The starting design was a 65-residue minibinder directed at a 3-hydroxyacyl-CoA dehydrogenase family protein from Kocuria. All structures and binding outcomes described here came from computation, and none was measured.

Target sequence: MVNRVLTRLFDVIVQAIDAGTDVAAADHAPDPMGLPMTPLRLLDFVGPAVLHHVDETMHRAYPERYARSPWMDAVVGAGLTHVLPTEQAPGTGTDGYLAADAARLLERTRAENPAGAPVPAEELLVRVQDALAEEIGAMLAEGVVAGPEDVDLCMVLGANYPFHLGGITPYLDRTGASERVLGRRFHQD

Starting design: GPTPAQIKQIQQVMGIFISIVKEEPDKDSPDIKRAFRKLREYLNQFVDDDTTSDLVDYAKYEVNQ

The binder met the target with two helices and their connecting loop. On the first helix, Val13, Ile16, Phe17 and Ile20 covered a hydrophobic patch that included target Leu6, Pro36, Met37, Leu42, Phe45 and Val46, while Gln11 and Gln12 hydrogen-bonded to target Asn160. The loop reached target Val50 and His53, and the second helix ran along target Phe45, Val46, Ala49, Val50 and Thr81. Each variant was built on and compared with the reference, the best design up to that point. All mutations were in the binder.

## Variant 1

Phe17→Val/Arg34→His sharply decreased predicted affinity. In the reference, Phe17 lay against target Phe45 and Arg34 against target Thr81. The variant could not be placed reliably on the target, so its contacts were unknown. Both mutations shortened a contacting side chain, and one removed an aromatic pairing, but their effects could not be separated. The starting design remained the reference.

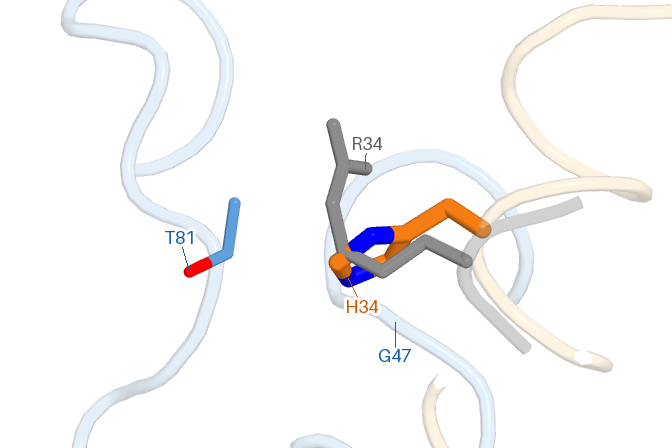
Arg34→His near target Gly47 and Thr81, with the old side chain in gray, the new one in orange and target residues in blue. Only one of the repeated predictions is pictured each time, with dashes for its possible hydrogen bonds; the discussion ignores those that don't recur across predictions.

## Variant 2

Ile32→Met/Ala35→Asn was predicted to be highly damaging. These second-helix positions had touched target Val50 and Val46, respectively, and the variant yielded no dependable bound structure. A larger, polar asparagine may have been ill suited to a valine surface, and flexible methionine may have fitted less snugly than isoleucine. The pair was discarded.

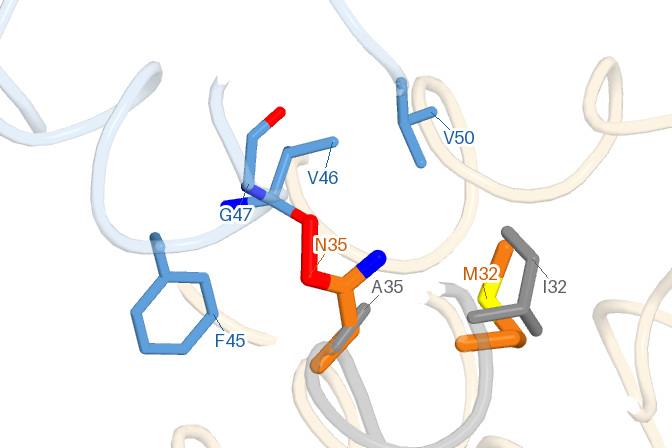
Ile32→Met/Ala35→Asn beside target Phe45, Val46, Gly47 and Val50.

## Variant 3

With Glu24→Lys/Leu39→Val, predicted affinity decreased. Loop residue Glu24 had rested on target Val50 and His53, hydrogen-bonding to the latter, and Leu39 had contacted target Phe45. The variant's placement was uncertain. Either the charge reversal beside the histidine or the shorter reach toward Phe45 could have been responsible, and neither mutation was kept.

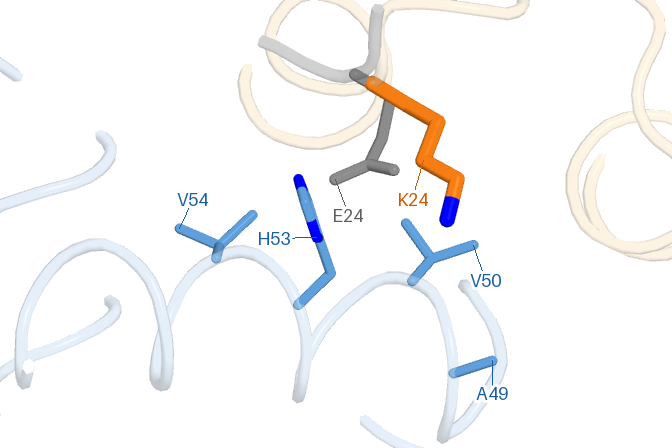
Glu24→Lys beside target Ala49, Val50, His53 and Val54.

## Variant 4

Gly15→Leu/Phe17→Tyr was predicted to be damaging. Gly15 had only grazed target Gly158, while Phe17 adjoined target Phe45. Again no trustworthy binding arrangement emerged. Leucine added bulk to the first helix and tyrosine brought a hydroxyl to a nonpolar contact, either of which might have disturbed the fit. The reference stood.

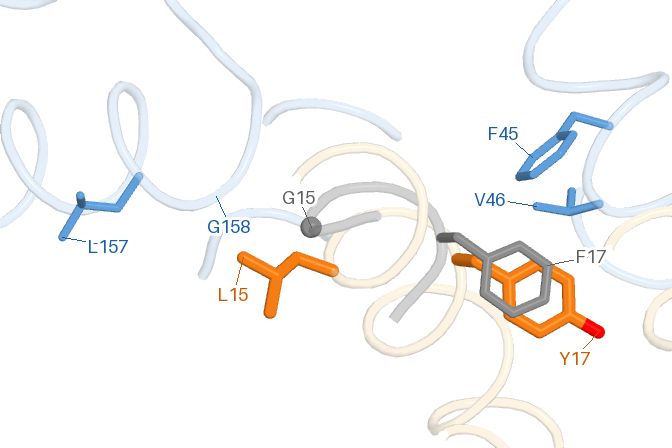
Gly15→Leu/Phe17→Tyr near target Phe45, Val46, Leu157 and Gly158.

## Variant 5

Pro25→Gly left predicted affinity essentially unchanged. The loop proline had brushed target His53, and glycine made no consistent contact with the target. Neither that marginal contact nor the rigidity of proline appeared to matter much. The mutation was not adopted.

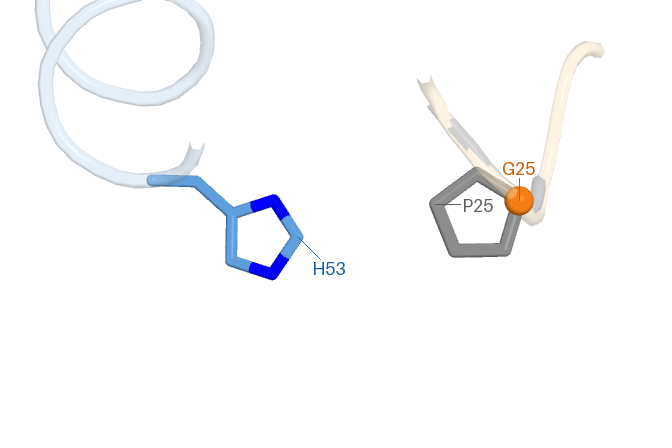
Pro25→Gly near target His53.

## Variant 6

Ser19→Ala/Lys38→Asn greatly increased predicted affinity. On the first helix, Ala19 preserved the serine's contact with target Val2. On the second, Lys38 had hydrogen-bonded to the backbone of target Asp44 and Thr81. Asn38 bonded instead to the backbone of Asp44 and Phe45, and like the lysine it lay against Phe45.

Alanine favors helices and suits a nonpolar neighbor, while a short amide can engage backbone groups with less loss of flexibility than lysine. Either could have contributed, as neither mutation was tested alone. This variant became the reference.

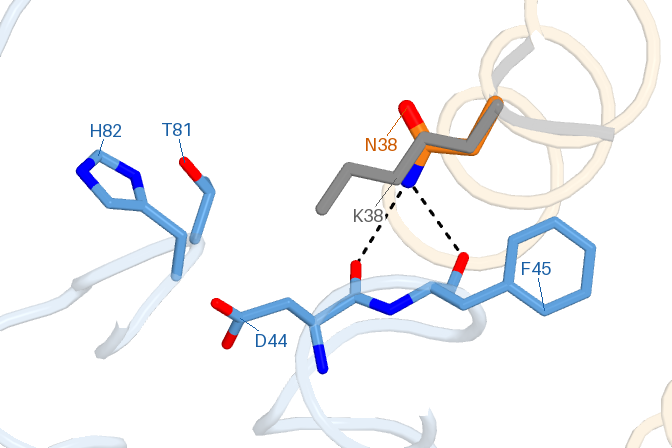
Lys38→Asn beside target Asp44, Phe45, Thr81 and His82.

## Variant 7

Arg34→His, now on its own, decreased predicted affinity. Histidine still touched target Thr81, as arginine had, so the contacts did not explain the loss. The length or positive charge of arginine may have mattered, and it was retained.

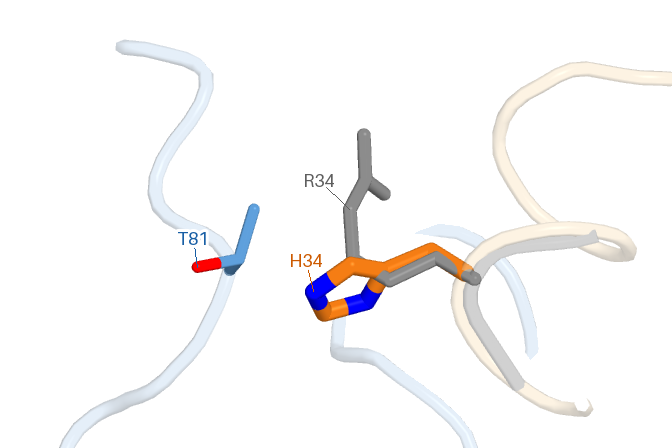
Arg34→His next to target Thr81.

## Variant 8

Gln12→Met was predicted to be tolerated, with no clear gain or loss. Methionine kept the first-helix contacts with target Pro36 and Asn160 and also reached Pro162, but gave up glutamine's hydrogen bond to the Asn160 backbone. The added nonpolar contact may have roughly offset the lost bond. The reference was unchanged.

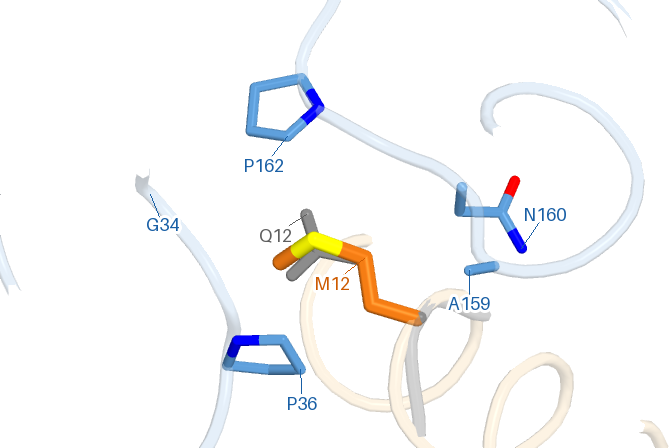
Gln12→Met near target Gly34, Pro36, Ala159, Asn160 and Pro162.

## Variant 9

Predicted affinity decreased with Ile20→Thr. Isoleucine had extended from the first helix to both target Leu42 and Val46, whereas threonine reached only Val46. The smaller, more polar side chain probably left this hydrophobic site underfilled, and Ile20 was kept.

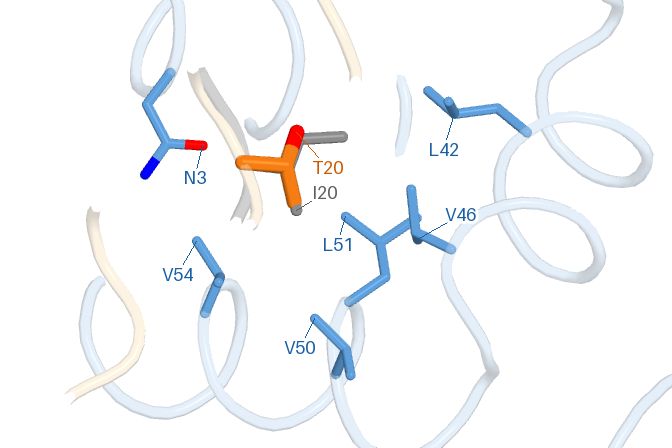
Ile20→Thr near target Leu42, Val46, Val50 and Leu51.

## Variant 10

Pro25→Glu/Ala35→Val produced a large decrease in predicted affinity. Pro25 had been at the fringe of target His53 and Ala35 against target Val46, but the variant's position on the target could not be established. Since glycine had been tolerated at position 25, crowding by the branched valine was a plausible cause, although an effect of the new negative charge could not be excluded. Both mutations were dropped.

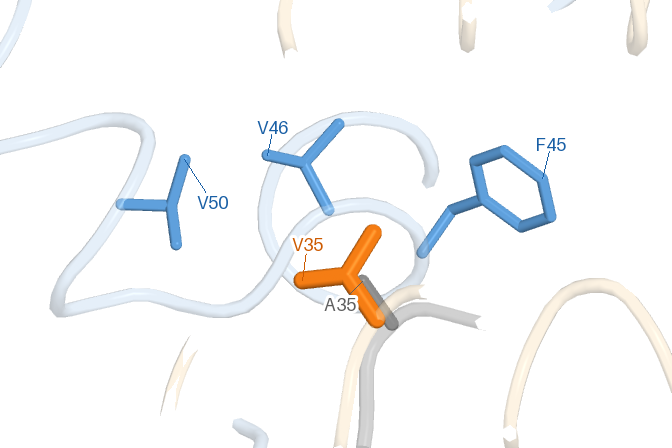
Ala35→Val beside target Phe45, Val46 and Val50.

## Variant 11

Glu23→Leu/Arg34→His was predicted to be severely damaging. At the end of the first helix, Leu23 retained the contact with target Asn3 and added one with Val54. His34 stayed on target Thr81, and binder Ile20 newly touched target Leu6. The loss exceeded that from Arg34→His alone, suggesting that Leu23 carried a cost in this combination, which the added contacts did not explain. The variant was set aside.

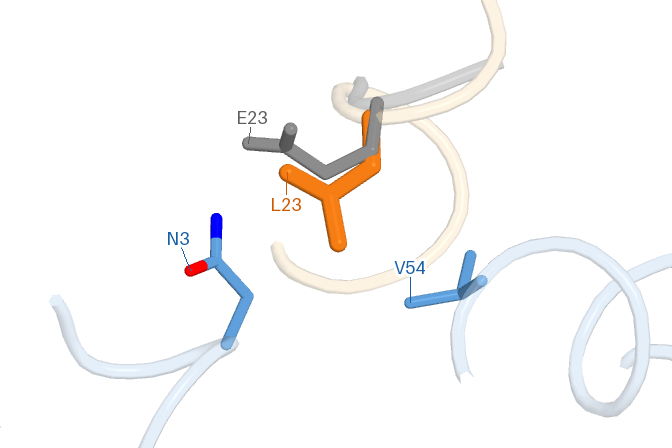
Glu23→Leu near target Asn3 and Val54.

## Variant 12

Glu24→Tyr was predicted to be advantageous. Tyrosine occupied the same loop site against target Val50 and His53, without glutamate's hydrogen bond to the histidine. Elsewhere, binder Gln11 gained a packing contact with target Asn160. A broad aromatic ring probably covered the valine and histidine better than a charged carboxylate, outweighing the lost bond. This variant became the new reference.

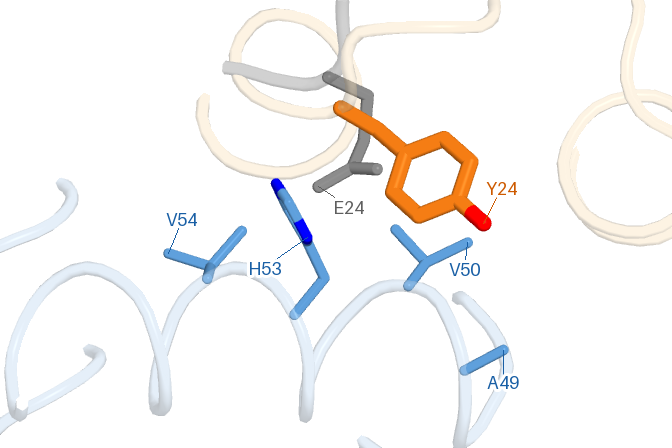
Glu24→Tyr beside target Ala49, Val50, His53 and Val54.

## Variant 13

Ala35→Met decreased predicted affinity. Methionine reached target Val50 as well as Val46, and binder Glu23 gained a hydrogen bond to target Asn3. However, binder Ile20 lost contact with target Leu42 and Leu51, and binder Asp31 with target Ala49. The longer side chain appeared to push neighboring parts of the interface apart, consistent with the losses in both earlier variants that enlarged this position. Ala35 was retained.

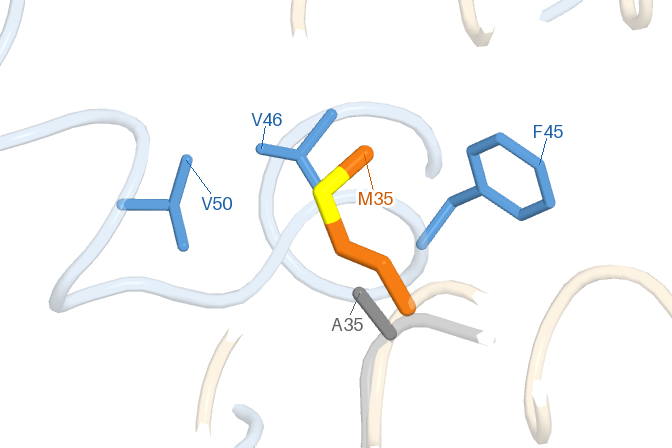
Ala35→Met beside target Phe45, Val46 and Val50.

## Variant 14

Arg34→Ser was predicted to be damaging. Unlike arginine, serine kept no persistent contact with target Thr81, and binder Gln11 no longer packed against target Asn160. Because histidine had also lowered predicted affinity while still touching Thr81, arginine's reach or charge seemed to count beyond simple contact. The mutation was not carried forward.

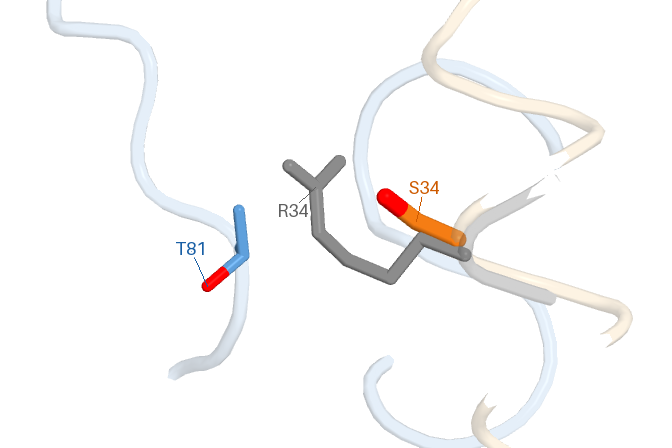
Arg34→Ser near target Thr81.

## Variant 15

Ile16→Leu had no appreciable effect on predicted affinity. Both isomers fitted against target Leu6, Pro36 and Leu42. Binder Glu23 gained a contact with target Asn3, while binder Tyr42 lost one with target Met37. This first-helix site apparently accepted either branching pattern, and the reference was kept.

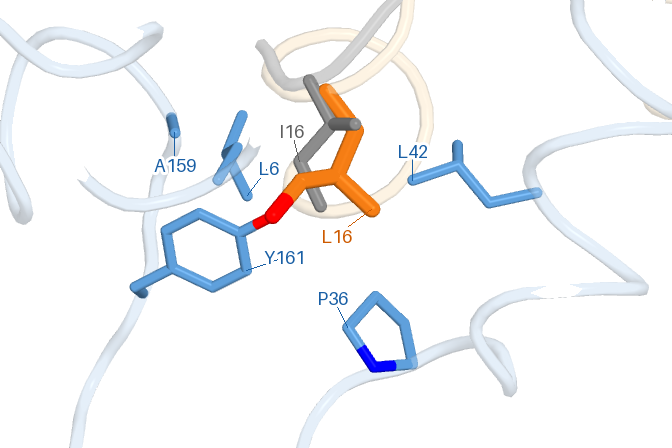
Ile16→Leu among target Leu6, Pro36, Leu42, Ala159 and Tyr161.

## The resulting design

The best design overall was variant 12, carrying Ser19→Ala/Glu24→Tyr/Lys38→Asn. Its interface was modelled with confidence, and its predicted affinity was far higher than that of the starting design.

Final design: GPTPAQIKQIQQVMGIFIAIVKEYPDKDSPDIKRAFRNLREYLNQFVDDDTTSDLVDYAKYEVNQ

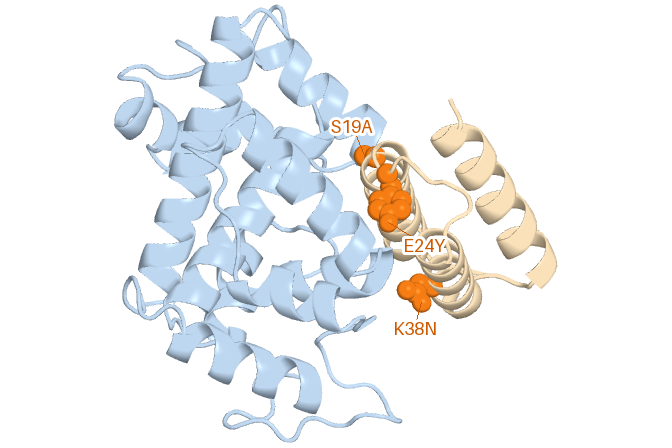
The whole final complex, with the target in pale blue, the binder in pale orange and the side chains changed by Ser19→Ala/Glu24→Tyr/Lys38→Asn as orange spheres.

## What the target favored

The predictions favored a hydrophobic center. Binder Val13, Phe17, Leu39 and Tyr42 surrounded target Phe45, although none was mutated alone. Position 16 accepted isoleucine or leucine against target Leu6, Pro36 and Leu42. Position 20 favored isoleucine over threonine against target Leu42, Val46 and Leu51. Beside Ile32 on target Val50, position 35 appeared to need a side chain as small as alanine against target Val46.

Around this center, the predictions favored tyrosine at position 24 on target Val50 and His53, and arginine at position 34 by target Thr81. They also favored, as a pair, alanine at position 19 against target Val2 and asparagine at position 38 bonded to the backbone of target Asp44 and Phe45. Gln11 anchored the first helix at target Asn160, while positions 12 and 25 tolerated methionine and glycine, respectively.

The predictions argued against enlarging Ala35, shortening Arg34 or making position 20 smaller and more polar. Additional nonpolar contacts did not by themselves ensure higher predicted affinity, particularly when they displaced existing ones.